# Nanobody substitutions against a Clostridia head-tail adaptor protein

The surface this nanobody covers on its target, a head-tail adaptor protein from Clostridia, is mostly β-strand and mixes aromatic side chains with charged ones.

Target sequence: MDISALNSRITIQKSNSVCDEVGNYTLRWEDYFSCYATISNASGGEDEKGDVAENESLSFTVRYCKKAVGVNSTEYRISFNNKTYNIKYVDLMGFKKKSIKFKAELVV

Starting nanobody: QVQLVESGGGLVQVGGSLRLSCVVSGSKFEIAIIGWYRQAPGKRREMVADIGADDYTEYAGSVKGRFTISRDNAKKTSYLQMNNVKPEDTGVYYCRLYLQKEYWGQGTQVTVSS

The two are predicted to dock like this:
């Protein structure tokens, strides 16, 4: 991971099921940790020059670490630039333990 | 309410050392990114060092090898050890916490004199 690629700060959040007073379960999102990420378009076309702020799908590449390895697409989401992204795919980058890529979609 | 309080600033001679501290309250310090920034008169605020929740560190090229950032999660405190200081290190040093958004301290003055 190079210096020019470590440009953005993100917060990864984890969901928990919380039982209320009447026995109903609701989801509660808690901050899991913050880290640097390289952000890129998650679209299949790399020729597209779309504005990052306009894209509904982004890839977040983070440094490999114990906390990041635990992130999956069902219990975690990403907060970035006052927007929320649902993680759709976790790419361990060939299991090389250098970085992890999260392909995510904007929550509208 | 999140509060960041810097301390340890002051006068230091060229080639000397100084340790800055930042005590954080009202936040989950241990999961945040902590950084130190500085601003000299008439200049933009610049990054000096960052340390992530996984203890990974980054440094500005101008301070690499001379400054060391660290964190103590039990004390909710970050330290910036400044060694072999130079006149260009003079400025107001700000502690920064990132968790969803940025939080800043009020800063501590460091003055390097010959």
């Amino acid at each position: 991971m190079d210096i020019s690629a470590l440009n953005s700060r993100i917060t990864i959040q984890k969901s928990n099921s919380v039982c209320d007073e009447v026995g109903n379960y609701t989801l509660r999102w808690e901050d899991y940790f913050s880290c640097y990420a390289t952000i890129s378009n998650a679209s299949g076309g790399e020729d597209e020059k779309g504005d990052v702020a306009e894209n509904e799908s982004l890839s977040f590449t983070v440094r490999y670490c114990k906390k990041a390895v635990g992130v999956n697409s069902t219990e975690y989401r990403i907060s970035f630039n006052n927007k929320t992204y649902n993680i759709k795919y976790v790419d361990l980058m060939g299991f090389k333990k250098k970085s992890i890529k999260f392909k995510a979609e904007l929550v509208v | 309410q999140v509060q960041l309080v810097e301390s340890g600033g002051g006068l230091v001679q060229v080639g000397g050392s100084l340790r800055l501290s930042c005590v954080v309250s009202g936040s989950k310090f241990e999961i945040a990114i902590i950084g130190w920034y500085r601003q000299a008169p008439g200049k933009r605020r610049e990054m000096v060092a960052d340390i992530g929740a996984d203890d990974y560190t980054e440094y500005a090229g101008s301070v690499k090898g001379r400054f060391t950032i660290s964190r103590d999660n039990a004390k909710k405190t970050s330290y910036l050890q400044m060694n072999n200081v130079k006149p260009e290190d003079t400025g107001v040093y700000y502690c920064r916490l990132y968790l969803q958004k940025e939080y800043w301290g009020q800063g501590t003055q460091v003055t390097v004199s010959s």

Numbering is sequential along each chain, with no antibody scheme. All structures and outcomes here are computed predictions, with no affinity measurements behind them.

Initially, the binder's CDR1 lies along the target's Asp31 to Tyr36, CDR2 reaches Tyr36, Arg63 and Cys65, and CDR3 covers Arg9 to Thr11. Substitutions are always in the binder, and each mutant is built on and compared with the working design, the best so far.

## CDR1 and CDR3 on the target's strands

Ile33 to Met scores far below the starting design. Isoleucine in CDR1 nestles against the target's Arg9, Ser34, Cys35 and Tyr36, whereas the mutant cannot be placed reliably. A longer, more flexible side chain may suit this spot poorly.

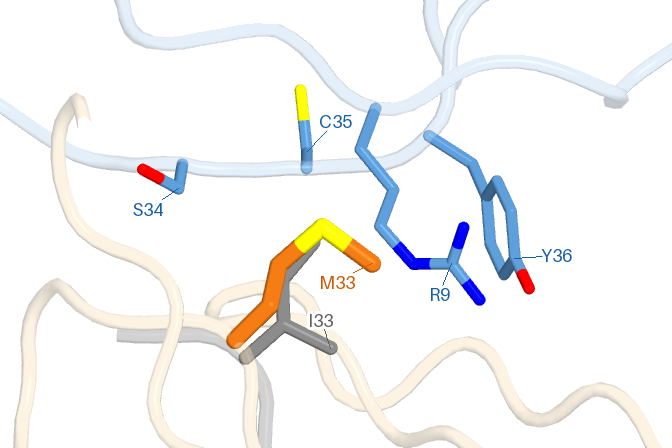
Ile33 to Met, with the old side chain gray, the new one orange, and target Arg9, Ser34, Cys35 and Tyr36 blue. Only one of the repeated predictions is pictured each time, with dashes for its possible hydrogen bonds; the text follows the consensus of the predictions, so the two can differ.

Gln100 to Asn is expected to help, and becomes the working design. Both CDR3 residues hydrogen-bond to the target's Asp31 and, through their backbone, to Thr11. Asparagine adds bonds to the target's Gln13 and Ser79, so the shorter amide seems better positioned among these polar groups.

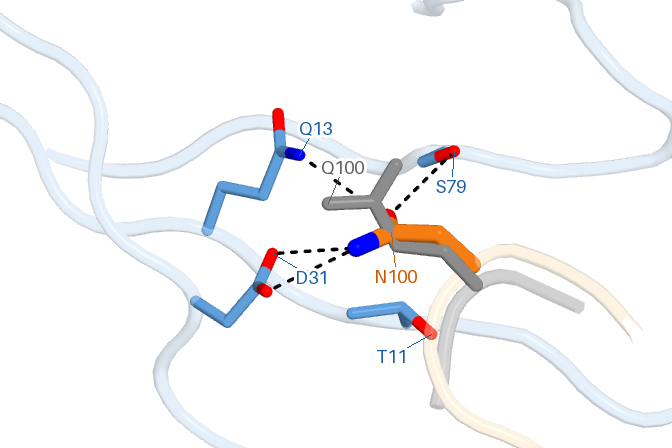
Gln100 to Asn, with target Thr11, Gln13, Asp31 and Ser79.

With Tyr98 to Ser, the modelled interaction gets much weaker. The CDR3 tyrosine lies against the target's Arg9 and Ile10 and hydrogen-bonds to the Arg9 backbone. Serine only grazes Arg9 and Ser34, suggesting that a small hydroxyl side chain cannot replace the ring's broad surface.

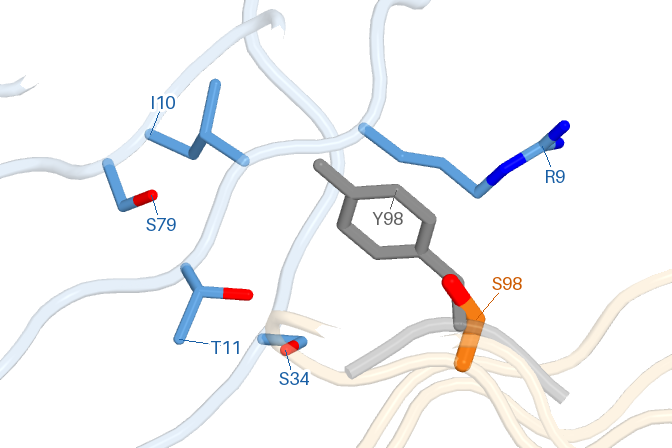
Tyr98 to Ser, with target Arg9, Ile10 and Ser34.

Ala32 to Trp with Ile33 to Leu is predicted to be severely damaging, and no dependable binding arrangement emerges. Alanine only brushed the target's Ser34, so tryptophan may lack room, while leucine reshapes a well-packed CDR1 contact. Either could be responsible.

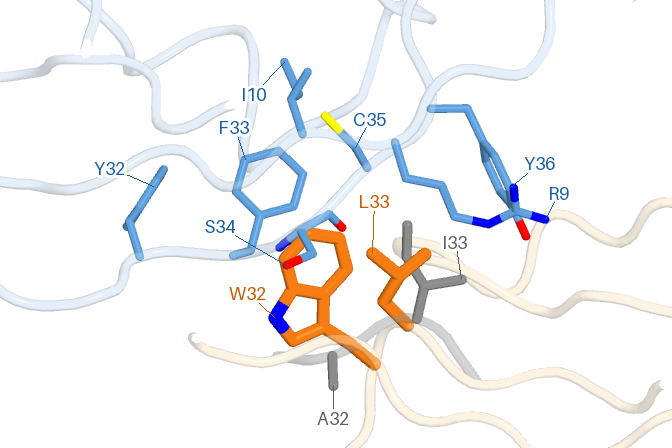
Ala32 to Trp and Ile33 to Leu, overlaid on the earlier pose beside target Arg9 and Tyr32 through Tyr36.

## CDR1 and CDR2 from Asp31 across to Arg63

Ala53 to Gly scores level with the working design and is not kept. This CDR2 position trades packing on the target's Phe33 for a backbone hydrogen bond with Ser34, while binder Asp54 loses its salt bridge to target Arg63. The changes may offset each other.

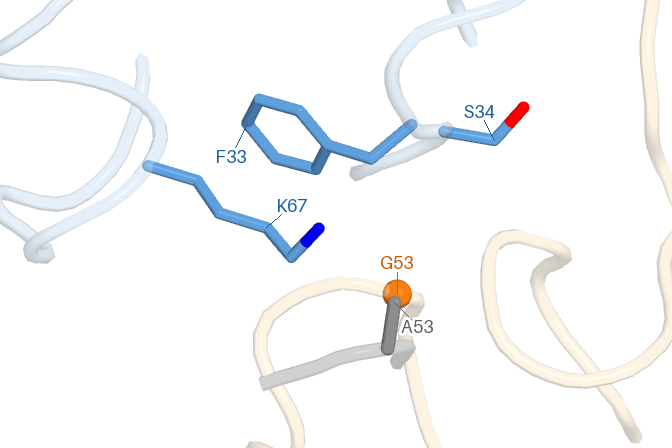
Ala53 to Gly, with target Phe33, Ser34 and Lys67.

Ile31 to Ser is predicted to be tolerated, without a gain worth keeping. Serine gives up packing on the target's Asp31 and Tyr32 but hydrogen-bonds to the Tyr32 backbone. The main-chain bond to target Ser34 survives and may matter more than the side chain.

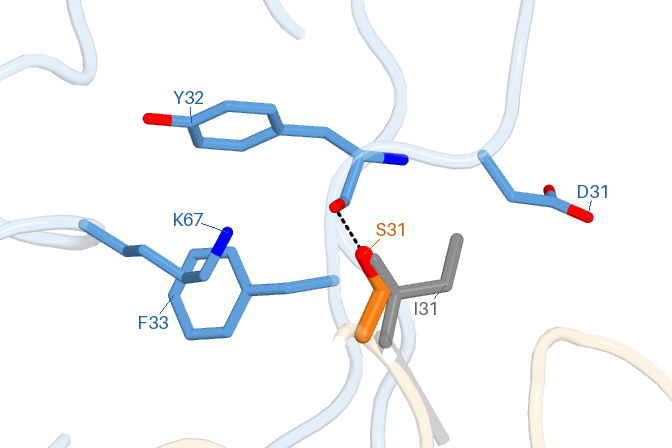
Ile31 to Ser, with target Asp31, Tyr32 and Phe33.

Asp54 to Gln is expected to hurt badly. Aspartate in CDR2 forms a salt bridge with the target's Arg63 and rests on Cys65, but the mutant's placement is uncertain. Losing the charge, lengthening the side chain, or both could explain this.

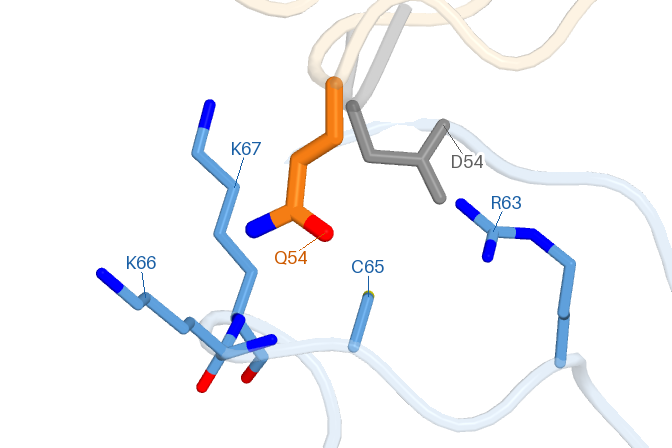
Asp54 to Gln, overlaid on the earlier pose beside target Arg63 and Cys65.

With Ile31 to Asn and Glu58 to Lys, the modelled interaction gets stronger, and both are carried forward. Asparagine retains packing on the target's Tyr32 and Phe33 and adds hydrogen bonds to Lys67 and the Tyr32 backbone. In CDR2, glutamate hardly reached the target's Asn7, whereas lysine lies on Tyr36 and bonds to the Leu6 backbone. This mutant cannot separate their contributions.

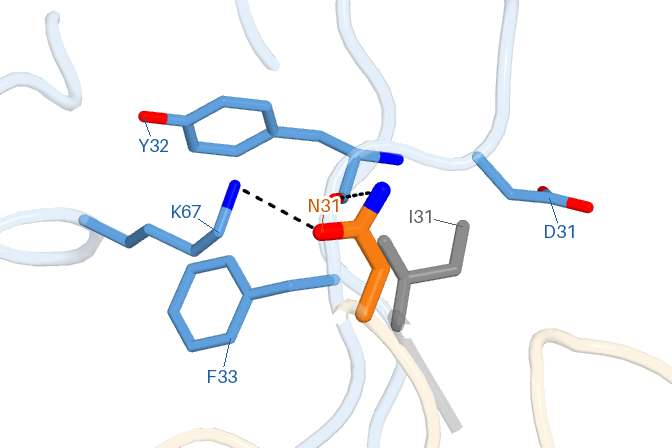
Ile31 to Asn, with target Tyr32, Phe33 and Lys67.

## Around the target's Arg9, Phe33 and Tyr36

Tyr98 to Phe with Leu99 to Val scores below the working design. Position 98 loses its contact with the target's Ile10 and its backbone bond to Ser34, and the shorter valine no longer reaches target Phe33. Looser CDR3 packing is a plausible cause, though neither substitution is isolated.

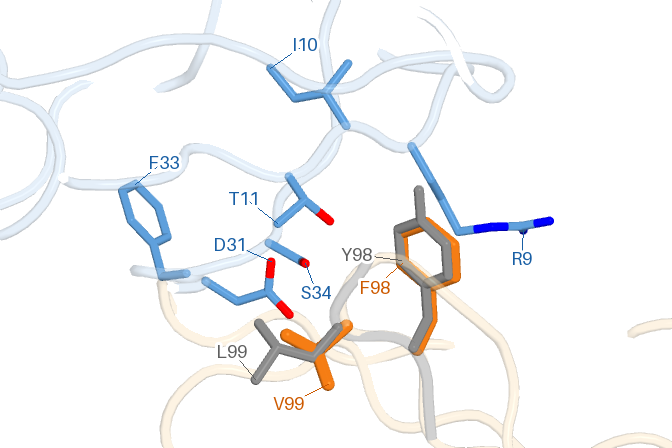
Tyr98 to Phe and Leu99 to Val, with target Ile10, Phe33 and Ser34.

Asn31 to Leu with Lys58 to Glu is predicted to be damaging. Leucine cannot make asparagine's side-chain hydrogen bonds, and glutamate abandons the target's Leu6 and Tyr36, merely skimming Ser4. Binder Tyr56 also loses both of those partners. Hydrogen bonds regained in CDR3 apparently do not compensate.

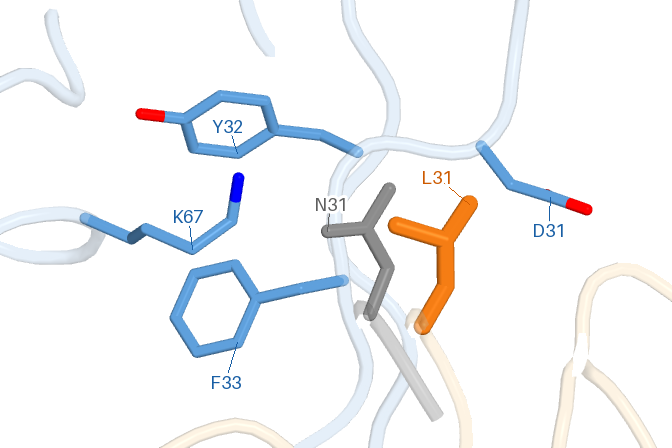
Asn31 to Leu, with target Asp31, Tyr32, Phe33 and Lys67.

Tyr56 to Phe with Arg96 to Leu leaves the modelled interaction about as strong, so neither is kept. Phenylalanine in CDR2 retains the target's Leu6, Tyr36 and Arg63 and adds Ile3. Leucine in CDR3 removes a positive charge beside target Arg9 but scarcely contacts it. Arg9 switches its salt bridge from binder Asp50 to Glu102.

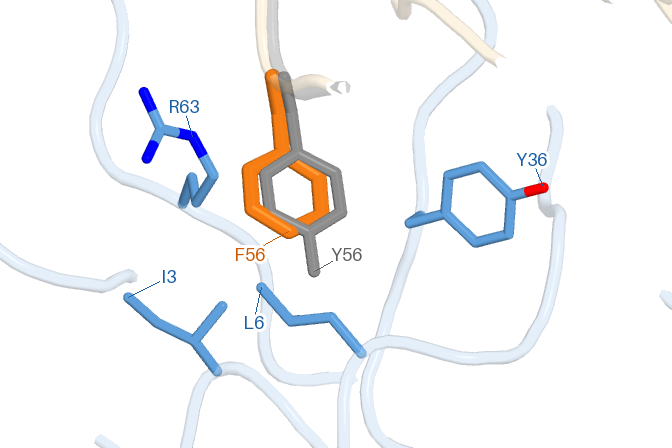
Tyr56 to Phe, with target Ile3, Leu6, Tyr36 and Arg63.

Lys28 to Ser with Gly52 to Ala is predicted to be tolerated, and the working design stands. Both are peripheral: CDR1 loses a faint contact with the target's Glu30, and CDR2 gains an equally faint one with Tyr36.

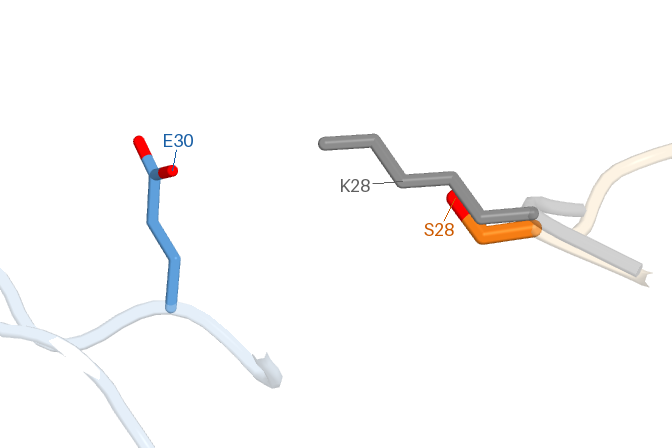
Lys28 to Ser, with target Glu30.

Lys28 to Ser, Gly52 to Ala, Arg96 to Asn and Tyr98 to Phe together score above the working design, and all are adopted. Ser28 and Ala52 make no lasting target contact. Asn96 replaces a like-charge encounter with the target's Arg9 with a hydrogen bond, and Arg9 again pairs with binder Glu102 instead of Asp50. Phe98 keeps tyrosine's contacts with target Arg9, Ile10 and Ser34. Since the first two were neutral as a pair, the CDR3 changes probably matter more, but neither is tested alone.

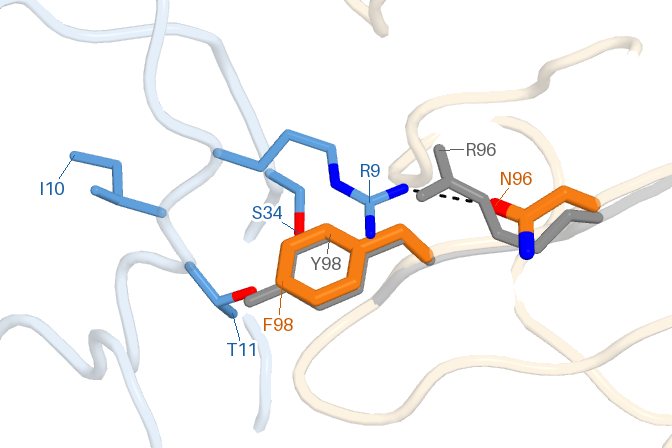
Arg96 to Asn and Tyr98 to Phe, with target Arg9, Ile10 and Ser34.

Ala53 to Gly with Glu102 to Asp is expected neither to help nor to hurt, and is set aside. Glycine drops marginal contacts with the target's Phe33 and Ser34. Aspartate in CDR3 preserves the salt bridge to target Arg9, although binder Asn96 loses its bond there.

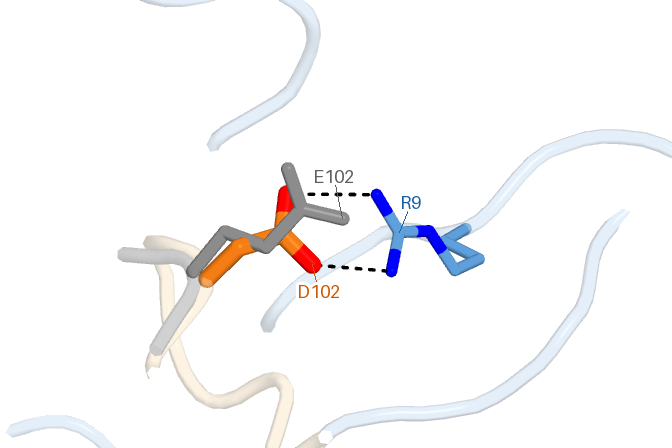
Glu102 to Asp, with target Arg9.

Glu102 to Asp alone also scores level and is not adopted. Again the salt bridge persists and binder Asn96 lets go of target Arg9. Either acid appears adequate, and the Asn96 bond looks dispensable here.

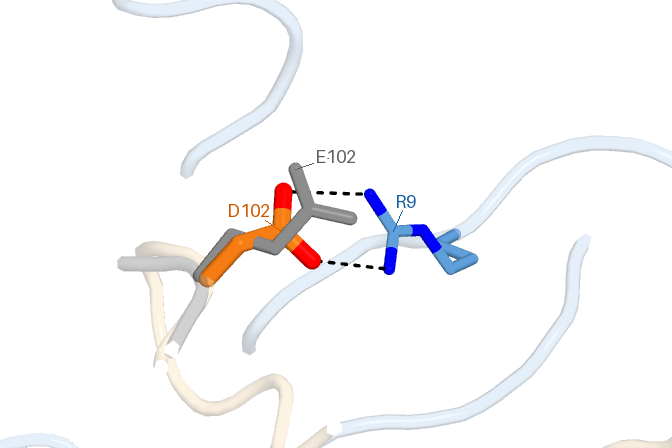
The single substitution Glu102 to Asp, with target Arg9.

## Contacts across the CDRs

Asn31 to Gly is predicted to be tolerated, though asparagine stays. Packing on the target's Tyr32 and Phe33 and the bond to Lys67 disappear, leaving the backbone bond to Ser34. This suggests that the main chain does the work here, and that Lys58 contributed more to the earlier paired gain.

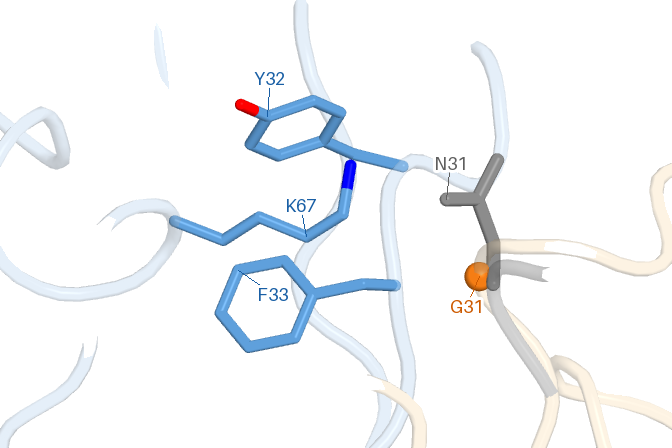
Asn31 to Gly, with target Tyr32, Phe33 and Lys67.

Asp54 to Glu, Tyr56 to Trp, Lys58 to Arg and Phe98 to Ile make the modelled interaction much weaker. Glutamate keeps its charge yet loses the salt bridge to target Arg63. Tryptophan and arginine both lose the target's Leu6, and arginine brings positive charge near Arg9. Isoleucine no longer touches target Ile10 or packs on Ser34. Any of these could contribute.

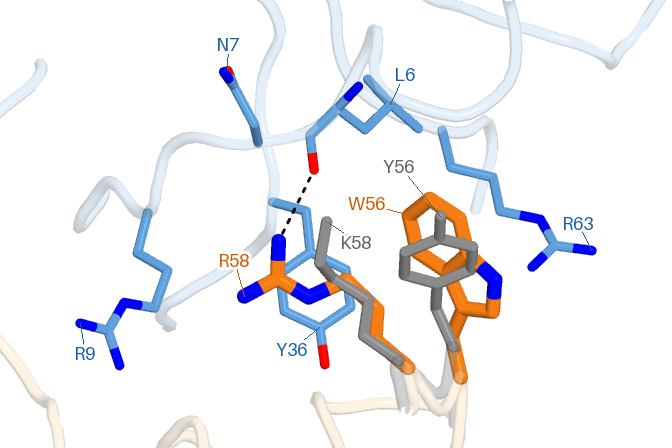
Tyr56 to Trp and Lys58 to Arg, with target Leu6, Arg9, Tyr36 and Arg63.

Asn31 to Tyr, Ile33 to Arg, Asn96 to Arg and Asn100 to Phe score far below the working design, with no trustworthy placement. Both arginines would probably sit near the target's Arg9, and phenylalanine cannot reproduce asparagine's hydrogen bond to target Ser79. The blame cannot be divided.

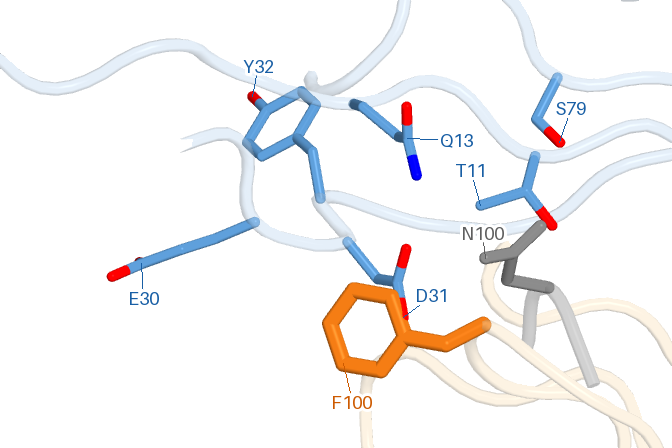
Asn100 to Phe, overlaid on the earlier pose beside target Thr11, Asp31 and Ser79.

## What this surface favors

The best design carries Ser28, Asn31, Ala52, Lys58, Asn96, Phe98 and Asn100. It scores far above the start, with a confidently predicted interface.

Final nanobody: QVQLVESGGGLVQVGGSLRLSCVVSGSSFENAIIGWYRQAPGKRREMVADIAADDYTKYAGSVKGRFTISRDNAKKTSYLQMNNVKPEDTGVYYCNLFLNKEYWGQGTQVTVSS

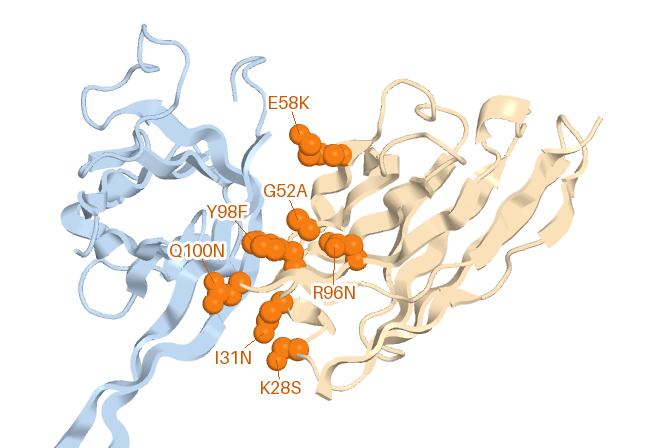
The final complex, with the target pale blue, the binder pale orange, and side chains differing from the start as orange spheres.

The predictions favor a binder with isoleucine at 33 against the target's Ser34 to Tyr36, and an aromatic ring at 98 over Arg9 and Ile10. They favor aspartate at 54 facing target Arg63, and asparagine at 100 near Thr11 and Ser79. With less direct evidence, they support lysine at 58 reaching target Leu6, tyrosine or phenylalanine at 56, leucine at 99, and a neutral residue at 96 with an acid at 102 beside target Arg9. Binder position 31 seems mainly to need its backbone bond to target Ser34.

The changes to avoid, on these predictions, are replacing binder Ile33, lengthening or neutralizing Asp54, removing the ring at 98 and, more tentatively, adding positive charge near the target's Arg9.